Substitutions in a nanobody designed against an FtsK gamma domain-containing protein

The target is an FtsK gamma domain-containing protein from the Telluria group.

Target sequence: MNSDEAGIPSDAVGQNTFSDALLAQAMSFVRLLEHAEGGLISSPETVLQIRFGFSLARSLALAKRLERLGCWSIYIDKDGLRQAQVLCP

Starting nanobody, numbered sequentially along the chain: QVQLQESGGGLVQAGGSLRLSCAASGNTSSLSLMGWYRQAPGKEREFVAAITRSGITEYADSVKGRFTISRDNAKNTVYLQMNSLKPEDTAVYYCASGLWKYWGQGTQVTVSS

Folding the sequences together gives this model.
């Protein structure tokens, strides 16, 4: 049962759309991707979208959150496609 | 360029077991991550399990402890052993690879109560 349901607003309104458990799963998945595909992952938002069953917008948000956490660095290549360089410490 | 062929689906009673196979053919030298997804009627396709060429695995929480993914690299084939099947496992099971660029046609698994 994969749910992309946004949480009910609370006093800590809207700043954390991803639970710690989900972020741990995502970081574990990034390590699996590095092991499987090497350190460069094409279209990371699409890969996360398919893995977690999220909307494209939520998957982009997750990809950016993982970048802020230092798990990978995202850049746009010469063809206009996102690439994620895995940084797994 | 890459074709994925699932087999092993069928009808099984709850509590039973099935083993799915997915054979990859074509230009498979670049394929590393392979996995299984499923889609039940009226629901979105969901992740089941994945395995790297070196044998590192990941499972959806709903199947942990009941399903085991494995692969035979010499045959470019991935397997899904499904034990303790429940009616909720009823779905079309799809093999996928190439960071989900390549998908098989699907094989039906039906678990009767």
């Amino acid at each position: 049962m994969n749910s992309d349901e946004a949480g009910i607003p609370s006093d800590a309104v809207g700043q954390n759309t991803f639970s710690d458990a989900l972020l741990a799963q995502a970081m574990s998945f990034v390590r699996l991707l590095e092991h499987a595909e090497g350190g460069l992952i094409s279209s990371p938002e699409t890969v996360l979208q398919i893995r977690f069953g999220f909307s494209l917008a939520r998957s982009l948000a997750l990809a950016k959150r993982l970048e802020r956490l230092g798990c990978w660095s995202i850049y746009i290549d010469k063809d206009g496609l996102r690439q994620a360089q895995v940084l797994c410490p | 360029q890459v074709q994925l062929q699932e087999s092993g689906g069928g009808l099984v009673q709850a509590g039973g077991s099935l083993r799915l196979s997915c054979a990859a053919s074509g230009n498979t030298s670049s394929l590393s991550l392979m996995g299984w997804y499923r889609q039940a009627p009226g629901k979105e396709r969901e992740f089941v399990a994945a395995i790297t060429r070196s044998g590192i695995t990941e499972y959806a929480d709903s199947v942990k402890g009941r399903f085991t993914i494995s692969r035979d690299n010499a045959k470019n084939t991935v397997y899904l052993q499904m034990n303790s099947l429940k009616p909720e496992d009823t779905a079309v099971y799809y093999c996928a690879s190439g960071l989900w660029k390549y998908w098989g046609q699907g094989t039906q698994v039906t678990v009767s109560s």

Every structure and binding outcome described here is a computational prediction rather than a measurement.

The first mutant has threonine in place of Ser54 and asparagine in place of Glu58, both in CDR2. Ser54 has no steady target contact, while Glu58 lies against target Phe29 and forms a salt bridge with target Arg51. The mutant is predicted to lose affinity relative to the starting design, which remains the current lead. It yields no reliable binding pose. Asparagine is shorter than glutamate and uncharged, so loss of the salt bridge is a plausible cause.

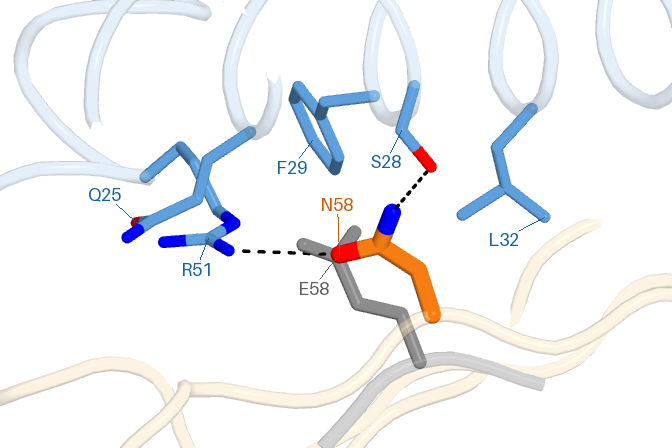
Asparagine in place of Glu58 near target Phe29 and Arg51, with the old side chain gray, the new one orange and target residues blue. These views use one predicted model apiece and draw its polar contacts as dashes; a bond that most other predictions lack is treated as absent in the text.

Histidine is next placed at both Ser32 in CDR1 and Leu99 in CDR3. Ser32 rests on target Ala36 and hydrogen-bonds to its backbone, and Leu99 contacts target Glu37. This mutant is expected to bind far less avidly than the current lead. The complex cannot be modelled with confidence, perhaps because a rigid, polar ring fits poorly at one or both sites.

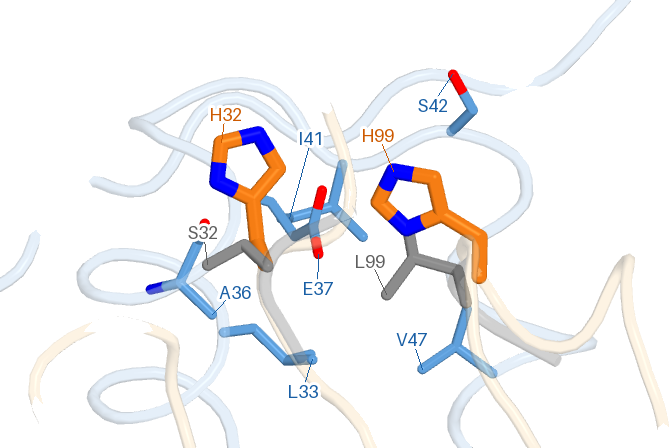
Histidines in place of Ser32 and Leu99, overlaid on the earlier design's pose near target Ala36, Glu37 and Val47.

Another mutant carries histidine in place of both Leu33 in CDR1 and Thr52 in CDR2, each of which lies against target Leu32 and Ala36. The predicted complex appears much less stable than that of the current lead. No dependable pose emerges. Both target side chains are nonpolar and offer histidine no hydrogen-bonding partner, which may explain the result.

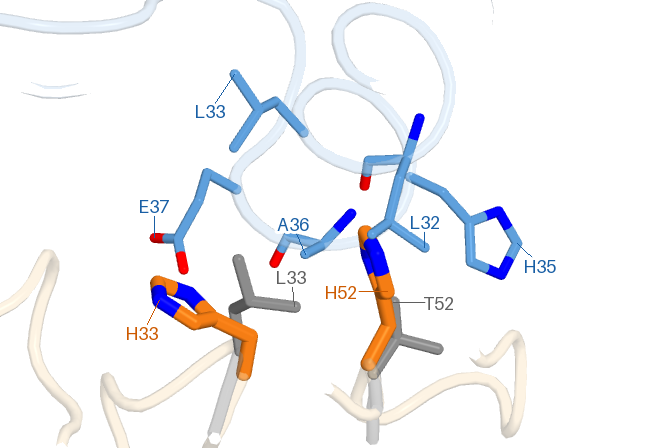
Histidines in place of Leu33 and Thr52, superimposed on the earlier design's pose beside target Leu32 and Ala36.

Glycine in place of Ser54 is then paired with phenylalanine in place of Trp100, a CDR3 residue that contacts target Ile50. With these in place, the target is predicted to be engaged better, and the mutant becomes the current lead. Phe100 reaches target Val47 as well as Ile50, while Gly54 makes no steady contact. The ring plausibly suits this hydrophobic helix surface, but glycine could also help by letting the loop relax.

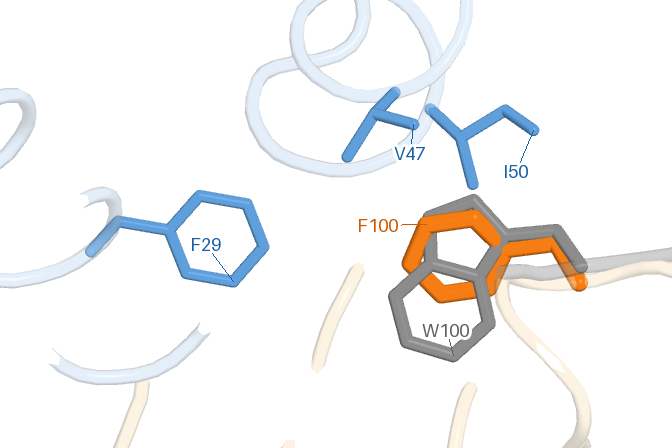
Phenylalanine in place of Trp100, with target Phe29, Val47 and Ile50.

The next mutant has tyrosine in place of Ser32, the partner of target Ala36, and isoleucine in place of Phe100, which covers target Val47 and Ile50. The pair seems to hurt predicted binding severely and is not retained. The pose is uncertain. Tyrosine may be hard to accommodate so near the target backbone, and isoleucine lacks the broad face of an aromatic ring.

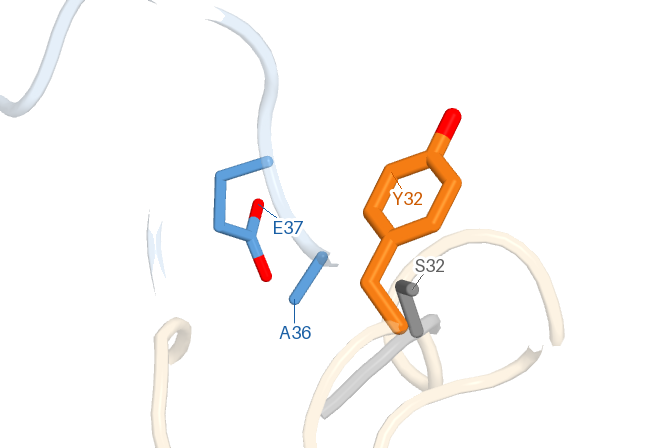
Tyrosine in place of Ser32, laid onto the earlier design's pose next to target Ala36 and Glu37.

Serine in place of Thr28, leucine in place of Ile56 and tryptophan in place of Phe100 are tested together. Thr28 in CDR1 has no steady contact, Ile56 in CDR2 meets target Leu32 and His35, and Phe100 meets target Val47 and Ile50. The mutant is predicted to gain affinity and takes over as the current lead. Ser28 stays free, Leu56 keeps the partners of isoleucine, and Trp100 lies on target Phe29 and Ile50, although Ser32 loses its backbone hydrogen bond. Improved hydrophobic packing is possible, but since tryptophan was removed in the previous gain, neither ring is clearly superior.

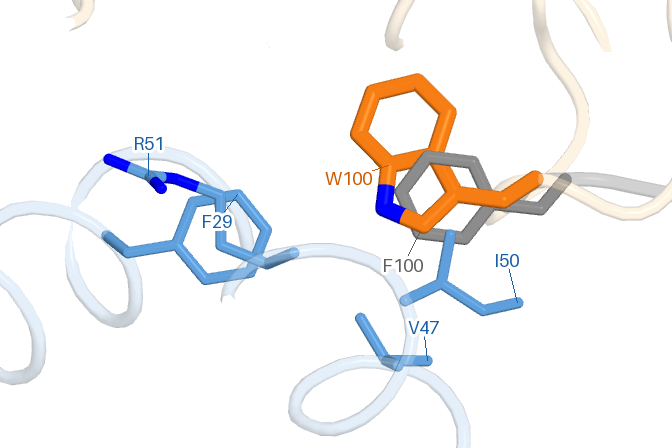
Tryptophan in place of Phe100, among target Phe29, Val47, Ile50 and Arg51.

Tryptophan in place of Ser32 is combined with threonine in place of Leu99. In the current lead, Ser32 touches target Ala36, and Leu99 touches target Glu37 and Val47. The mutant is expected to bind much less avidly. It has no well-defined pose, like the earlier mutants with a ring at nanobody position 32, and the shorter threonine may also give up hydrophobic contact.

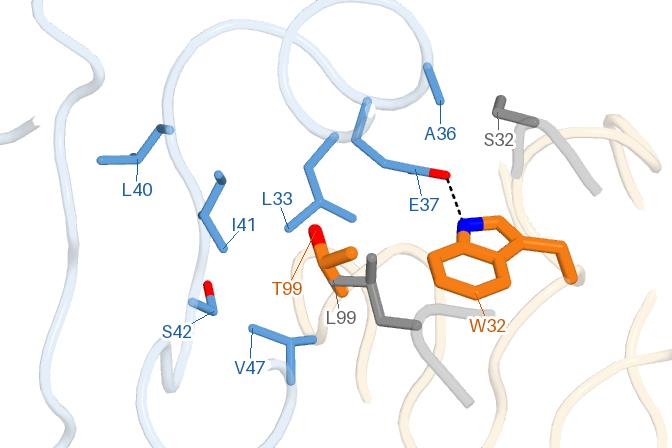
Tryptophan in place of Ser32 and threonine in place of Leu99, near target Ala36, Glu37 and Val47.

A further mutant has arginine in place of Ser29, tyrosine in place of Gly54 and glutamine in place of Glu58. Ser29 grazes target Glu37, Gly54 grazes target His35, and Glu58 contacts target Phe29 and Arg51. The modelled complex appears less stable than that of the current lead. Arg29 remains peripheral, Tyr54 settles on target His35, and Ser32 trades its packing on target Ala36 for hydrogen bonds to that residue's backbone and to Glu37. Gln58 keeps target Phe29 and hydrogen-bonds to target Ser28, Arg51 and the Gln25 backbone. These neutral bonds may not make up for the lost charge pair.

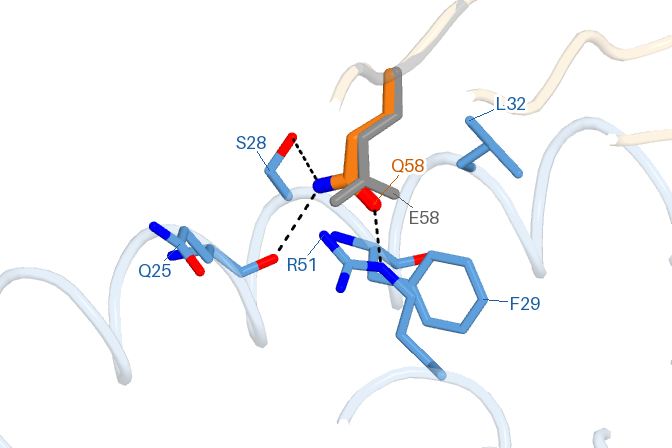
Glutamine in place of Glu58, with target Gln25, Ser28, Phe29 and Arg51.

Glycine in place of Ala50 accompanies phenylalanine in place of Leu99. Ala50 in CDR2 only brushes target Leu32, while Leu99 lies against target Glu37 and Val47. The target is predicted to be engaged far worse than by the current lead. No trustworthy pose results. Phenylalanine preserves hydrophobicity, so shape may matter at nanobody position 99, though glycine could instead loosen the start of CDR2.

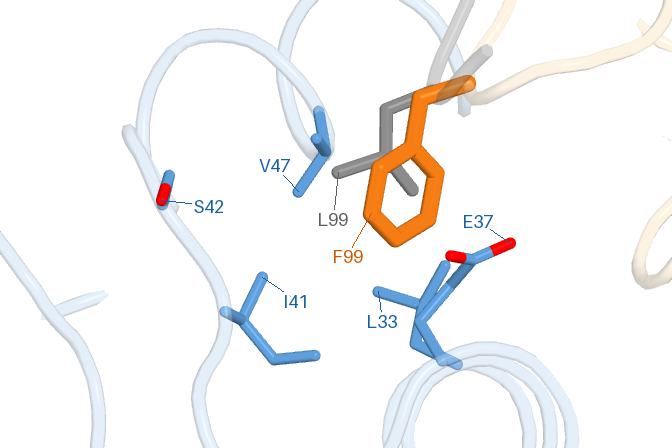
Phenylalanine in place of Leu99, near target Leu33, Glu37 and Val47.

Valine is then introduced in place of both Leu56, which contacts target Leu32 and His35, and Glu58, which contacts target Phe29 and Arg51. The combination seems to hurt predicted binding greatly and is dropped. The nanobody cannot be placed reliably on the target. Both side chains become shorter, and the missing charge opposite target Arg51 probably contributes.

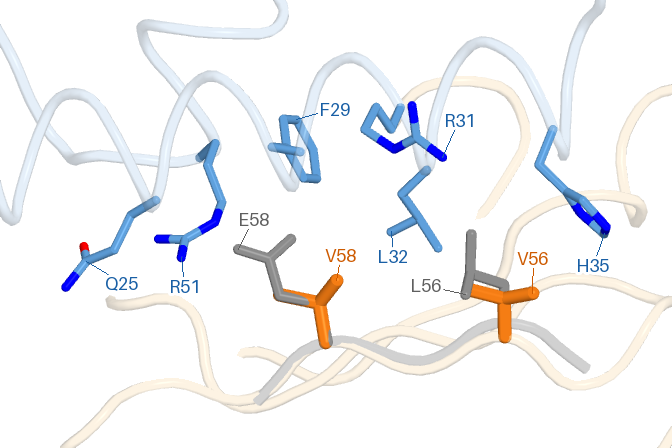
Valines in place of Leu56 and Glu58, facing target Phe29, Leu32, His35 and Arg51.

The following mutant has asparagine in place of Gly54 and serine in place of Thr57, CDR2 residues in marginal contact with target His35 and Leu32, respectively. It is predicted to lose affinity relative to the current lead. Asn54 has no steady contact and Ser57 remains marginal, but nearby Thr52 loses the packing and hydrogen bond it makes with target His35 in the current lead. The substitutions may therefore act indirectly, by shifting the loop.

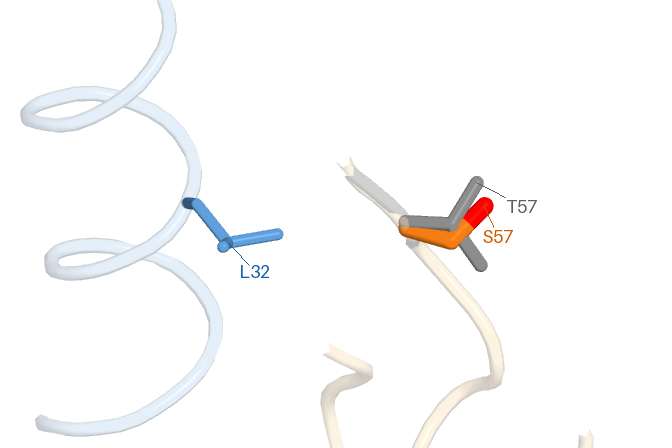
Serine in place of Thr57, beside target Leu32.

In CDR1, leucine in place of Ser30 is paired with arginine in place of Ser32. Ser30 has no steady contact, and Ser32 rests on target Ala36. The mutant is expected to bind more avidly and becomes the current lead. Leu30 also makes no steady contact, whereas Arg32 lies along target Ala36 and Glu37. Its flexible chain may fit where rings do not, and its charge complements the glutamate, although no salt bridge is seen and a role for Leu30 cannot be excluded.

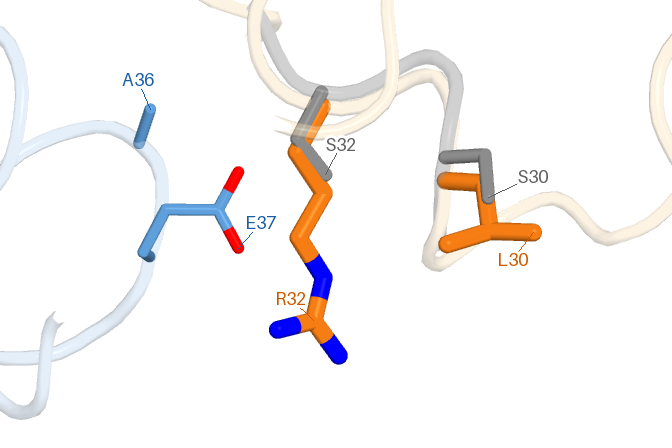
Leucine in place of Ser30 and arginine in place of Ser32, with target Ala36 and Glu37.

Another CDR2 mutant has valine in place of Thr52, isoleucine in place of Leu56 and aspartate in place of Glu58. Thr52 contacts target Leu32, His35 and Ala36 and hydrogen-bonds to His35; Leu56 contacts target Leu32 and His35; Glu58 contacts target Phe29 and Arg51. The predicted complex appears far less stable than that of the current lead. Val52 loses target His35, Ile56 loses target Leu32, and Asp58 keeps the salt bridge but loses target Phe29. Arg32 also leaves target Glu37, and Leu99 and Trp100 leave target Val47. Keeping the charge pair seems insufficient when the surrounding fit loosens.

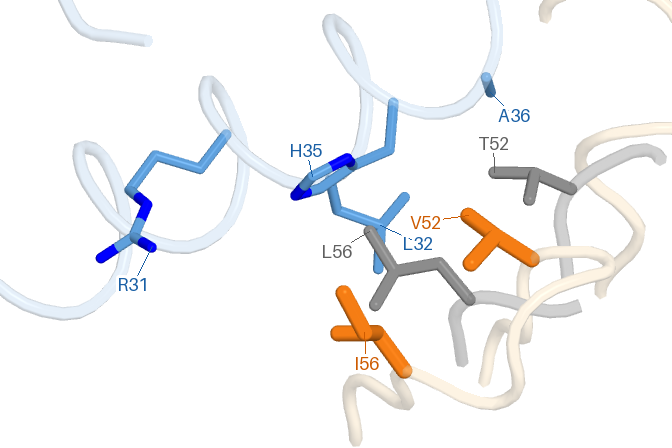
Valine in place of Thr52 and isoleucine in place of Leu56, near target Leu32, His35 and Ala36.

Valine in place of Leu56 is next tested with threonine in place of Leu99. The former leucine lies on target Leu32 and His35, the latter on target Glu37 and Val47. The target is predicted to be engaged much worse than by the current lead. Val56 keeps both partners, but Thr99 and Trp100 lose target Val47, and Arg32 loses target Glu37. Threonine may be too short and polar to hold CDR3 against this patch.

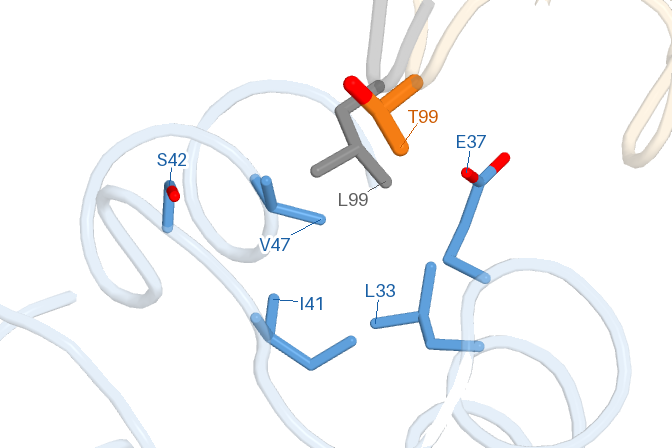
Threonine in place of Leu99, near target Glu37, Ile41 and Val47.

Tyrosine in place of Arg32, which spans target Ala36 and Glu37, is combined with isoleucine in place of Leu56, which meets target Leu32 and His35. The pair seems very damaging to predicted binding and is not kept. The pose is unresolved. Because earlier leads tolerate Ile56, the ring at nanobody position 32 is the likelier cause.

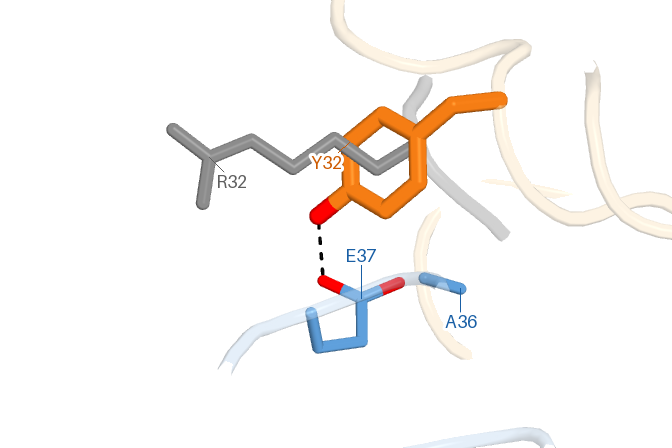
Tyrosine in place of Arg32, beside target Ala36 and Glu37.

A different mutant has glycine in place of Leu33 and methionine in place of Glu58. Leu33 covers target Leu32 and Ala36, and Glu58 contacts target Phe29 and Arg51. It is predicted to lose much of the current lead's affinity. No credible pose is obtained. Glycine removes a hydrophobic side chain and methionine cannot form a salt bridge, so either could be responsible.

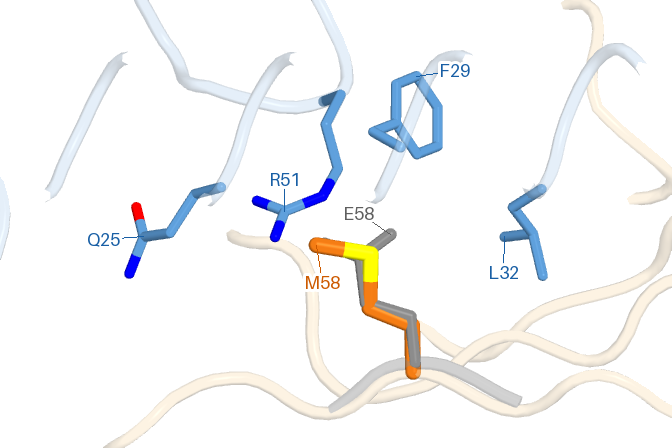
Methionine in place of Glu58, overlaid on the earlier design's pose near target Phe29 and Arg51.

Valine in place of Thr52 is also paired with asparagine in place of Leu56. Both original residues touch target Leu32 and His35, and Thr52 additionally contacts target Ala36 and hydrogen-bonds to His35. The mutant is expected to bind far less avidly than the current lead. Val52 loses target His35, Asn56 loses target Leu32, and Arg32 loses target Glu37. Valine matches threonine in shape but lacks its hydroxyl, and polar asparagine is a poor partner for leucine; both may contribute.

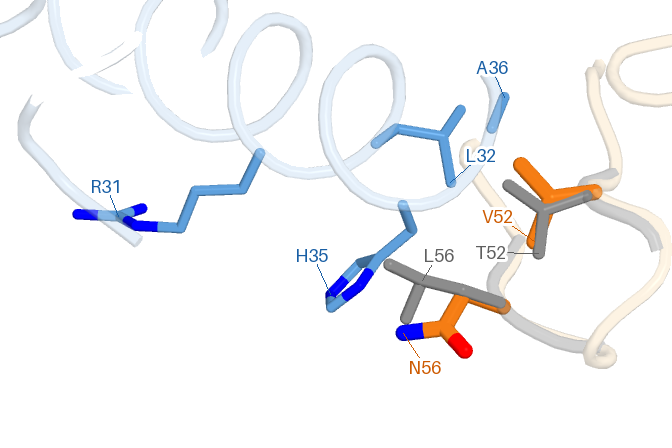
Valine in place of Thr52 and asparagine in place of Leu56, with target Leu32, His35 and Ala36.

Asparagine in place of Arg32 is tested with serine in place of Thr52. Arg32 lies along target Ala36 and Glu37, while Thr52 contacts target Leu32, His35 and Ala36 and hydrogen-bonds to His35. The modelled complex appears more stable, and this mutant becomes the current lead. Asn32 touches only target Ala36, and Ser52 keeps target Ala36 and the His35 hydrogen bond. The retained hydroxyl may explain why serine is tolerated, but the reduced packing does not explain the gain.

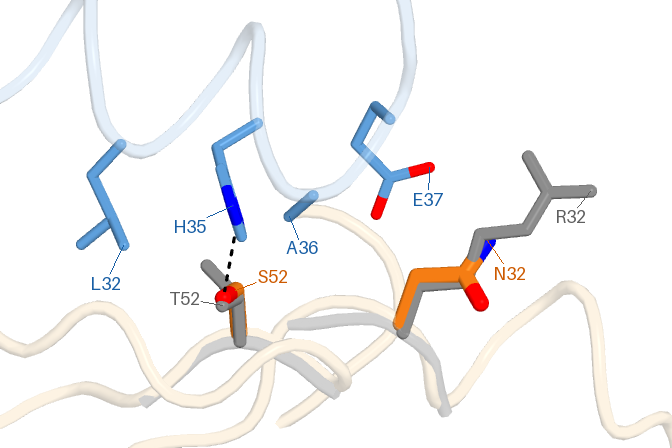
Asparagine in place of Arg32 and serine in place of Thr52, near target Leu32, His35, Ala36 and Glu37.

This mutant is the best design overall, with a confidently modelled interface and far better predicted binding than the starting nanobody. It carries forward Ser28, Leu30, Asn32, Ser52, Gly54 and Leu56, with Trp100 restored.

Final sequence: QVQLQESGGGLVQAGGSLRLSCAASGNSSLLNLMGWYRQAPGKEREFVAAISRGGLTEYADSVKGRFTISRDNAKNTVYLQMNSLKPEDTAVYYCASGLWKYWGQGTQVTVSS

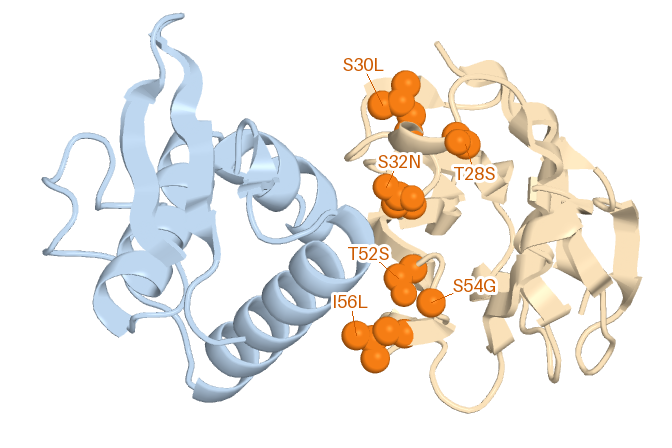
The whole final complex, with the target pale blue, the nanobody pale orange and side chains that differ from the start as orange spheres.

For this target, the predictions favor hydrophobic packing on its helices, supported by well-placed polar groups. Nanobody Leu33 and Leu56 cover target Leu32, with Leu33 also reaching Ala36 and Leu56 reaching His35. In CDR3, the favored residues are leucine at position 99, against target Glu37, and tryptophan or phenylalanine at position 100, over target Val47 and Ile50. Glutamate at nanobody position 58 has both the charge for target Arg51 and the reach for Phe29. Position 52 favors serine or threonine, whose hydroxyl can bond to target His35, and position 32 accepts serine, arginine or asparagine against target Ala36. In the framework, which was not varied, Tyr37, Phe47 and Trp103 pack around target Ile50 and Arg51, and Asp61 hydrogen-bonds to target Gln25.

The predictions disfavor aromatic rings at nanobody position 32, loss of the hydroxyl at 52, larger residues in place of Gly54, short or polar residues at 56, and the tested replacements of Leu33, Glu58 and Leu99. Since every mutant combines substitutions, these preferences are inferred from patterns across mutants rather than from isolated effects.